The starting design was a nanobody against the small ribosomal subunit protein bS6 from Alphaproteobacteria, sitting across the target's β-strands with all three CDRs engaged.

Target sequence: MSKYESVYIARQDFSTAQVEALNEKLNETLVGLGATVAKTEYWGLRSLTYRVKKNRKGHYTLFQIDADKDAIAEYERQMRFNEDVLRQMTVKVDAFEEEQSAILRNRDERGSRGPRRSGPRQ

Starting nanobody: QLQLVESGGGLVQAGGSMRLSCAASGTDFILAMGWHRQAPGKQRELVAKIASGGTYYDDSVKGRFTISRDNTKNTVYLQMNSLKVEDTAVYYCAARVDLLNDETYWGQGTQVTVSS

Predicted complex (target, then binder):
């Protein structure tokens, strides 16, 4: 078992509820592969540096995953064929940071931009 | 355009400590940051990186170096303790800003010299 951080981008036209459903499905996939998802962090709908498949924005989500190498390889393979996923990156890490990511911490200074209560700001 | 500015390098005695800083500007979002080093006549090698929340260290520095990040300032730090002459190198800050582009952005480097 090793530790991984995975960030992926879902297509722009999903609602927050649809992103939550996709994240639940991806969590189930990881668990079915023998992994544990230690944290799921939705980072909101964000501008892309350039358009991908006509998307100018995308929904970013972070997973922190405990898994063996084979589970991660299969997860990444499935992500490549998932039409709702524009991009993903998964990297091996030595340890997880226990605190909320800075990107979400800053939302309290400006107000909520996450999916905590209702749909995201667009 | 992303700019990375390193600081904190210099001369230090073996066994000593030094803290490097790298400030990023030109974006409000960075997926990962890290430090690489290049000793004279050697290839550049990864020293440490910090992704969205996880860290990674080269075996040669585990237990001696600590990477940390201040996301309110978009700054990454490398605390280097128990320095050895072998740690002498130019240290480069590196960043990856998004998933769409696998390009790594580099700072100009800062010299660290460990004297015996």
């Amino acid at each position: 078992m090793s530790k991984y951080e995975s960030v992926y981008i879902a297509r722009q036209d999903f609602s927050t509820a649809q992103v939550e459903a996709l994240n639940e499905k991806l969590n189930e996939t990881l668990v079915g592969l023998g992994a544990t998802v230690a944290k799921t962090e939705y980072w909101g709908l964000r501008s892309l540096t350039y358009r991908v498949k006509k998307n100018r924005k995308g929904h970013y989500t972070l997973f922190q995953i405990d898994a063996d190498k084979d589970a991660i390889a299969e997860y990444e393979r499935q992500m490549r064929f998932n039409e709702d996923v524009l991009r993903q990156m998964t990297v091996k890490v030595d340890a997880f940071e226990e605190e909320q990511s800075a990107i979400l911490r800053n939302r309290d200074e400006r107000g909520s931009r996450g999916p905590r209560r209702s749909g995201p700001r667009q | 355009q992303l700019q990375l500015v390193e600081s904190g390098g210099g001369l230090v005695q073996a066994g000593g400590s030094m803290r490097l800083s790298c400030a990023a500007s030109g974006t409000d979002f960075i997926l990962a940051m890290g430090w690489h080093r290049q000793a004279p006549g050697k290839q550049r090698e990864l020293v440490a990186k910090i992704a969205s929340g996880g860290t990674y260290y080269d075996d040669s520095v585990k237990g001696r170096f600590t990477i940390s990040r201040d996301n309110t300032k978009n700054t990454v730090y490398l605390q280097m303790n128990s320095l050895k002459v072998e740690d002498t190198a130019v240290y480069y800050c590196a960043a990856r800003v998004d998933l769409l582009n696998d390009e790594t952005y580099w700072g100009q480097g800062t010299q660290v010299t460990v004297s015996s």

Numbering runs sequentially along each chain and follows no antibody scheme. In CDR2, the backbone of residues 52 to 54 hydrogen-bonded to target E5, while T55 paired with the main chain of target D94 and A95. CDR1 laid F29 against target W43, Y60 and I103. CDR3 set L99 among target V7, I9 and M89, with L100 against the target loop around L48. All structures described here are computed models, and the binding outcomes are predictions drawn from them, not measurements.

## Variant 1: S52T

With S52T, predicted affinity fell. In the starting design, this CDR2 serine lay against target W43 and L62 while its backbone bonded to target E5. Threonine adds a branching methyl group that may have crowded the site, but the variant could not be placed reliably enough to tell. Serine was retained.

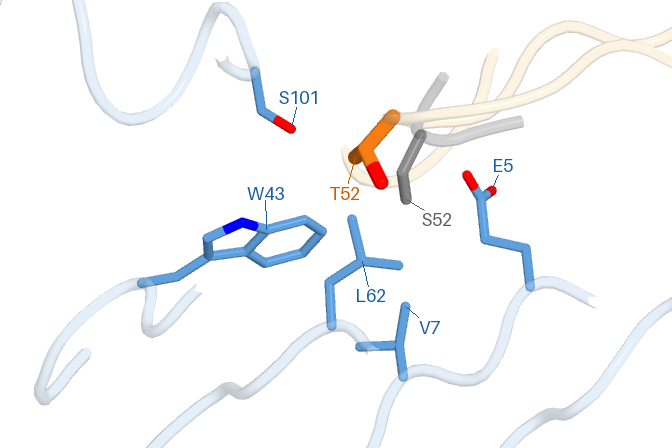
S52T is shown near target E5, W43 and L62, with the old side chain gray, the new one orange and target residues blue. Dashes in these pictures mark polar contacts in a single prediction; the description keeps to bonds found in a majority of the models.

## Variant 2: T55S

T55S left predicted affinity essentially unchanged. Either residue at this CDR2 position made main-chain hydrogen bonds with target D94 and A95, which suggests that threonine's methyl contributed little. The starting design remained the incumbent.

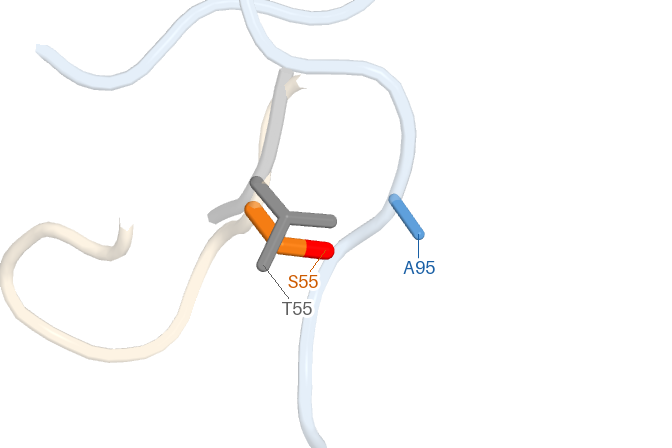
T55S is shown beside target A95.

## Variant 3: A51Y

The A51Y variant was predicted to bind more tightly. Alanine in CDR2 had only grazed target E5, whereas tyrosine reached target V91 and V93. Covering those hydrophobic side chains with a ring plausibly outweighed a lost contact between framework N71 and target A102. This variant became the incumbent.

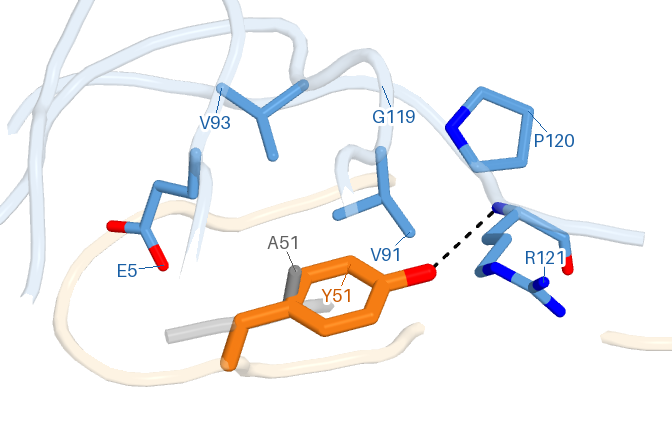
A51Y is shown with target E5, V91 and V93.

## Variant 4: G53S

G53S made no appreciable difference to predicted binding. Serine kept this CDR2 position's backbone bonds to target E5 and E97 and added side-chain hydrogen bonds to target E5 and Q64, while binder D98 stopped resting against target T49. New hydrogen bonds need not give a net benefit, since polar groups must shed water to form them. Glycine stayed in the incumbent.

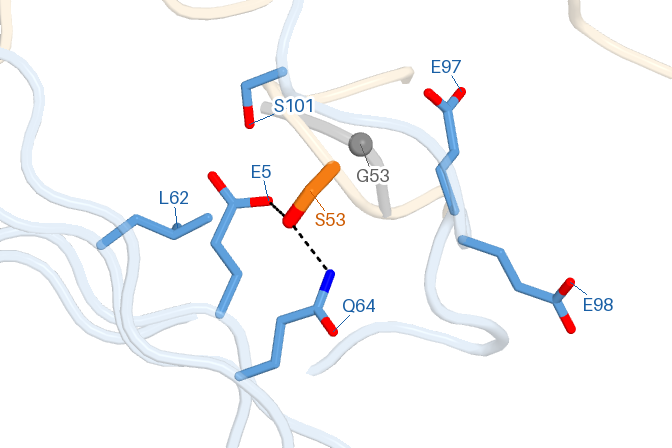
G53S is shown among target E5, L62, Q64 and E97.

## Variant 5: R96V

R96V brought a predicted loss. The CDR3 arginine had only brushed target M89, and valine made no lasting contact. However, the nanobody shifted, and its G53 backbone lost the bond to target E5. Arginine may therefore have mattered indirectly, by supporting the binding geometry, and it was kept.

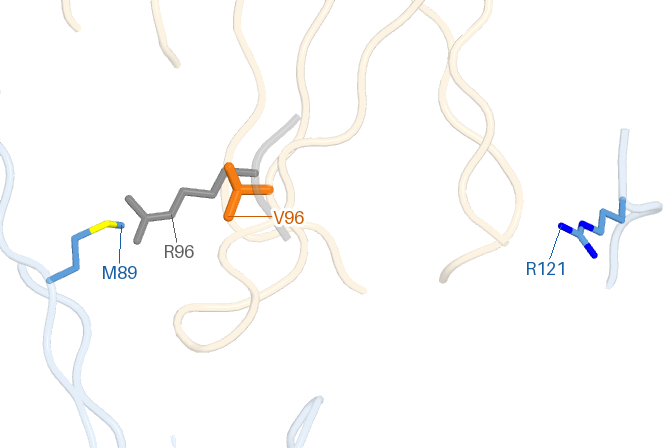
R96V is shown with target M89 and R121.

## Variant 6: I50K

Predicted affinity rose with I50K. Isoleucine at this CDR2 position had no persistent target contact, while lysine came just within reach of target E97. The binder also shifted, and its S52 gained a hydrogen bond to target S101. Charge attraction, the new seating or both could account for the gain. The incumbent now carried I50K/A51Y.

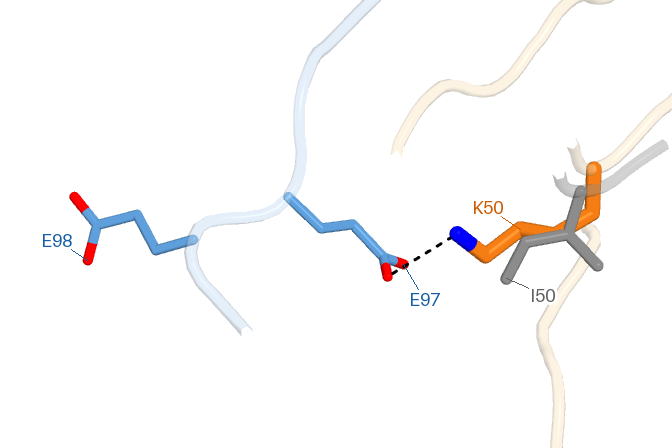
I50K is shown near target E97 and E98.

## Variant 7: S52F

S52F was predicted to weaken binding and was dropped. Phenylalanine touched target V7, W43 and L62 but could not make serine's hydrogen bond to target S101. Binder F29 and L31 also lost contact with target W43, so the ring seems to have gained its place at its neighbours' expense.

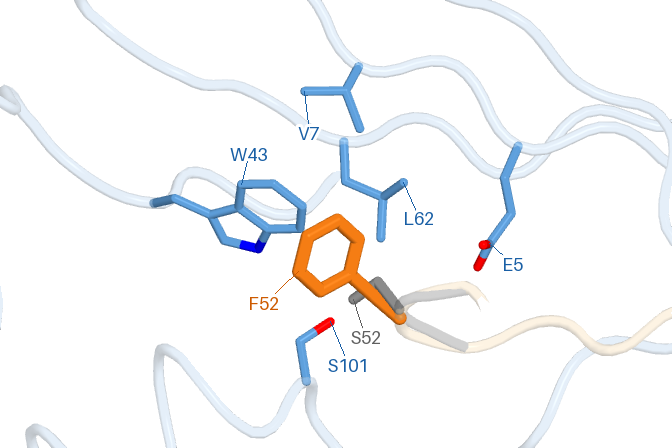
S52F is shown with target V7, W43, L62 and S101.

## Variant 8: L31H

The modelled interface deteriorated with L31H. The CDR1 leucine had rested on target W43 and M89, whereas histidine met V7 and M89. Other losses included the bond from binder S52 to target S101. A polar ring probably suited this hydrophobic patch less well than leucine, which stayed.

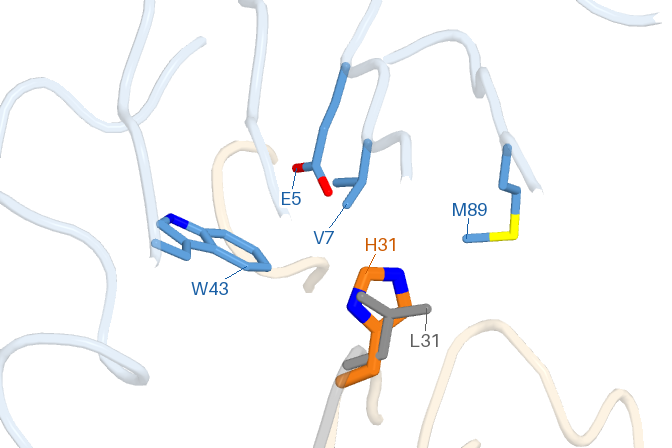
L31H is shown beside target V7, W43 and M89.

## Variant 9: D28Y

D28Y lowered predicted affinity and was not carried forward. Neither residue at this CDR1 position engaged the target consistently. The bond from binder S52 to target S101 disappeared, but the local contacts do not explain the result.

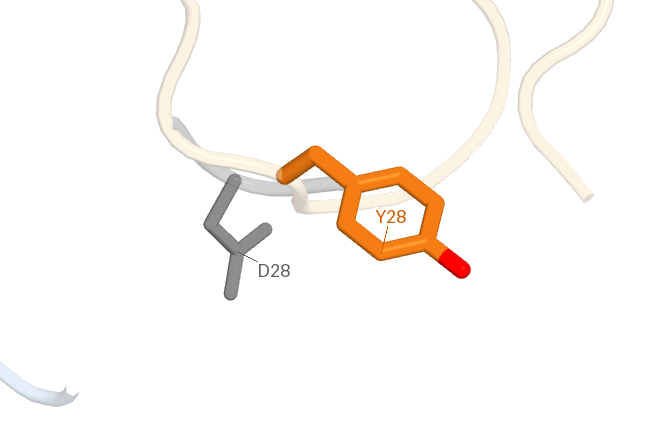
D28Y is shown with the old binder laid onto the new pose and no target residue close enough to draw.

## Variant 10: D98A

The D98A variant was predicted to bind more weakly. The CDR3 aspartate had hydrogen-bonded to target T49 and Y60, while alanine merely skimmed T49. Removing the carboxylate likely cost the loop a polar anchor, and extra contacts from binder F29 and L99 did not compensate. Aspartate was retained.

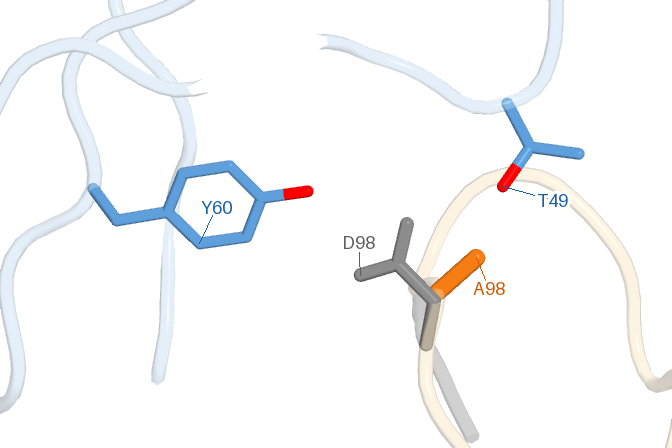
D98A is shown with target T49 and Y60.

## Variant 11: G53S

On the I50K/A51Y incumbent, G53S produced a predicted gain. Serine preserved glycine's backbone bonds and again used its hydroxyl to reach target E5 and Q64. This time it also nestled against target L62 and made a backbone bond to Q64.

The only sequence difference from variant 4 was I50K, so the shift that came with lysine may have positioned serine better. A substitution's value can depend on its background. The incumbent became I50K/A51Y/G53S.

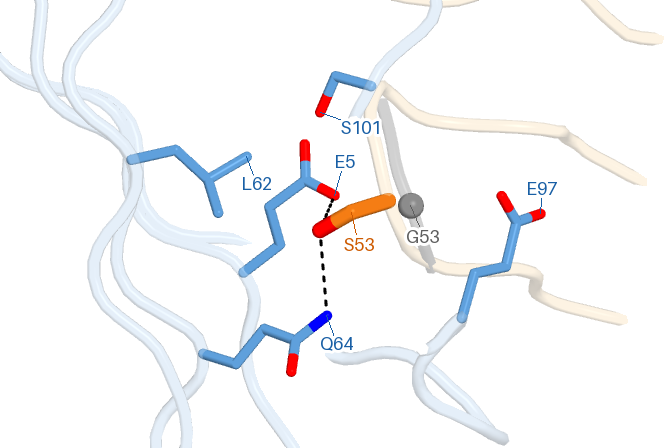
G53S is shown with target E5, L62, Q64 and E97.

## Variant 12: S52F

Predicted affinity fell sharply when S52F was made on this incumbent. The ring spread over target E5, V7, W43 and L62, but the backbone bond to target S101 was gone. Next door, binder S53 lost its contact with target L62 and its backbone bond to Q64. Bulk again appeared to disrupt neighbouring interactions, and serine stayed.

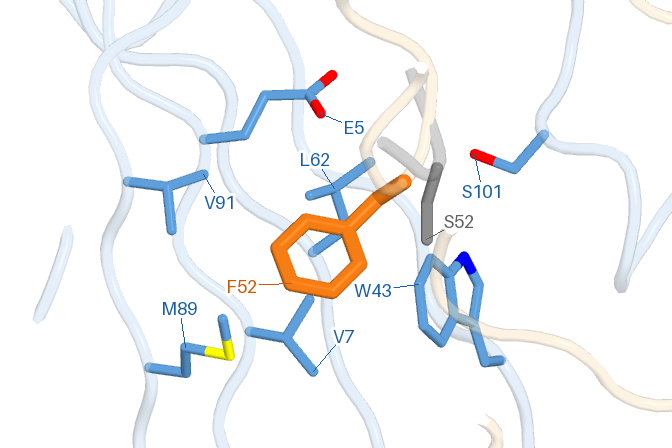
S52F is shown among target E5, V7, W43, L62 and S101.

## Variant 13: G54N

G54N caused a large predicted loss and was discarded. Glycine's backbone had bonded to target E5, whereas asparagine lay against target V91 and V93. Binder Y51 lost its contact with V93, and binder S52 lost its backbone bonds to target E5 and S101. This part of CDR2 probably needed glycine's small size or its unusual backbone freedom.

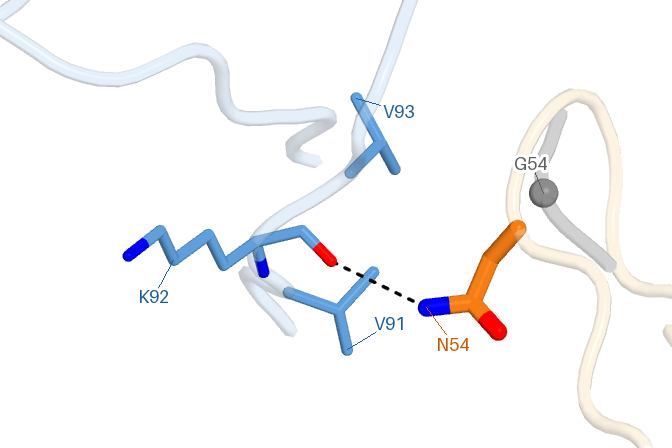
G54N is shown near target V91, K92 and V93, with the old binder laid onto the new pose.

## Variant 14: T55N

With T55N, the nanobody was predicted to bind more weakly. Main-chain pairing with target D94 and A95 persisted, so the contacts offer no explanation. Asparagine's lower preference for extended backbone shapes is one possibility. Threonine was kept.

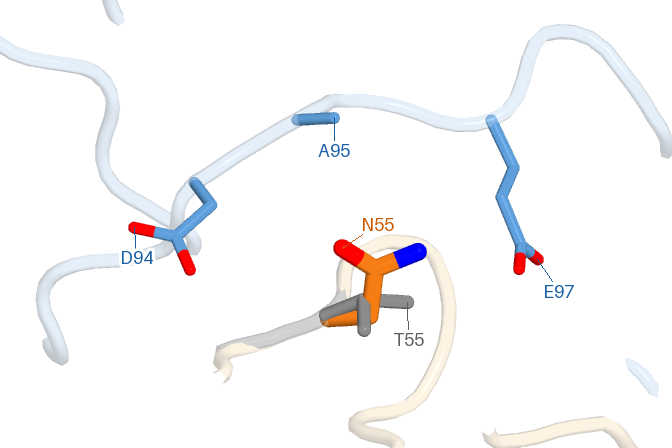
T55N is shown beside target D94, A95 and E97.

## Variant 15: Y51G

The modelled interface deteriorated markedly with Y51G. Glycine gave up the ring's contacts with target V91 and V93 and scarcely reached E5. Binder S53 also lost its side-chain bond to target E5 and its contact with L62. Tyrosine, which stayed, may thus have both covered the valines and steadied CDR2.

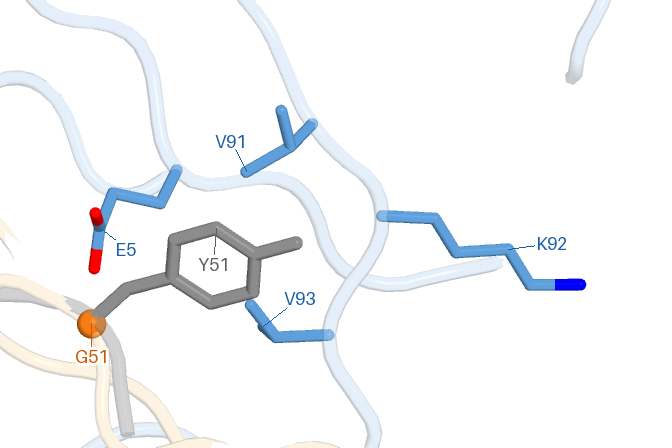
Y51G is shown with target E5, V91 and V93.

## Variant 16: L99Y

L99Y sent predicted affinity steeply down. The CDR3 leucine had fitted among target V7, Y8, I9, Y60, R87 and M89, of which tyrosine kept only V7 and M89. A longer, flat side chain with a polar tip apparently could not settle into the same space. The incumbent was unchanged.

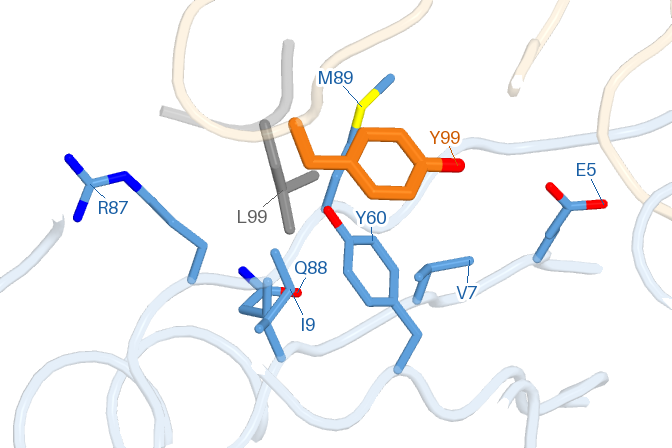
L99Y is shown among target V7, I9, Y60, R87 and M89.

## Variant 17: Y57F

Y57F resulted in a predicted loss. This CDR2 position bonded to target D94 through its backbone, and that bond survived removal of the hydroxyl. Some CDR3 contacts rearranged, but none clearly accounts for the decline. Tyrosine was retained.

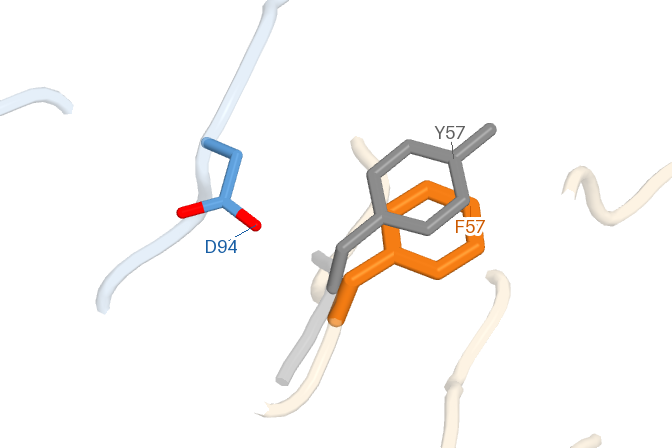
Y57F is shown next to target D94.

## Variant 18: I30E

Predicted binding weakened with I30E. The CDR1 isoleucine had lightly touched target I103, while glutamate found no stable partner. Placing a charge beside a hydrophobic surface may have been unfavorable, although so marginal a contact is thin evidence. Isoleucine stayed.

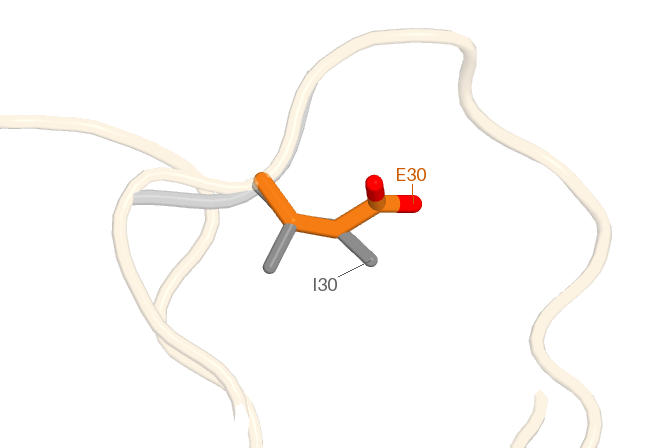
I30E is shown with no target residue near enough to draw.

## Variant 19: S52N

S52N reduced predicted affinity and was not adopted. Asparagine kept the backbone bond to target E5 and the contact with W43, but lost the backbone bond to target S101. Binder S53 also lost its backbone bond to target Q64. Like the threonine and phenylalanine results, this suggests little tolerance for anything larger than serine.

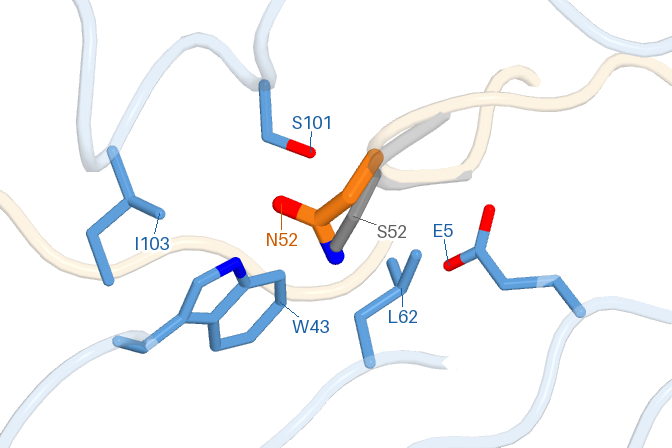
S52N is shown with target E5, W43, L62 and S101.

## The resulting design and what the target favors

The best design was I50K/A51Y/G53S. It was predicted to bind far more tightly than the start, although its interface was modelled with only moderate confidence.

Final nanobody: QLQLVESGGGLVQAGGSMRLSCAASGTDFILAMGWHRQAPGKQRELVAKKYSSGTYYDDSVKGRFTISRDNTKNTVYLQMNSLKVEDTAVYYCAARVDLLNDETYWGQGTQVTVSS

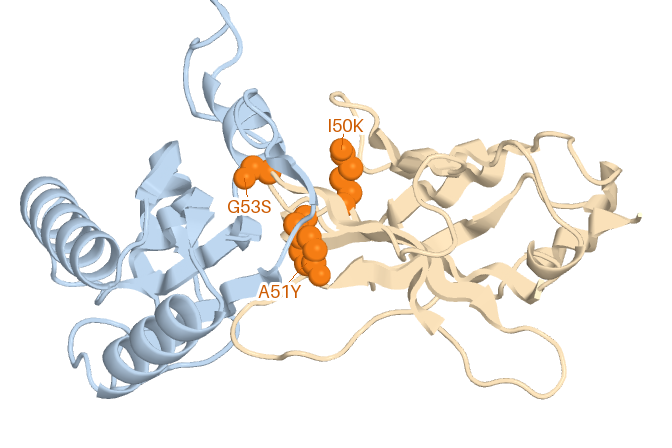
The whole final complex is shown with the target pale blue, the binder pale orange and the I50K/A51Y/G53S side chains as orange spheres.

The predictions favor a binder whose CDR2 backbone hydrogen-bonds to target E5, Q64, D94, A95 and E97. That calls for small residues in the middle of the loop: serine at 52, serine at 53 when K50 is present, glycine at 54, and threonine or serine at 55. Beside them, the models prefer tyrosine at 51 to cover target V91 and V93, and lysine at 50, which formed a salt bridge with target E97 in the final complex.

Elsewhere, the predictions favor hydrophobic F29 and L31 against target W43, leucine at 99 in the patch around target V7, I9 and M89, and aspartate at 98 to bond with target T49. Binder L100 covered the adjoining target loop, though neither it nor F29 was varied.

The changes to avoid, by these predictions, are added bulk at binder positions 52, 54 and 99, loss of the ring at 51, asparagine at 55, and polar replacements such as those tried at 30 and 31. Binder D28, Y57 and R96 are also worth keeping, since replacing them lowered predicted affinity even though their side chains made little direct contact.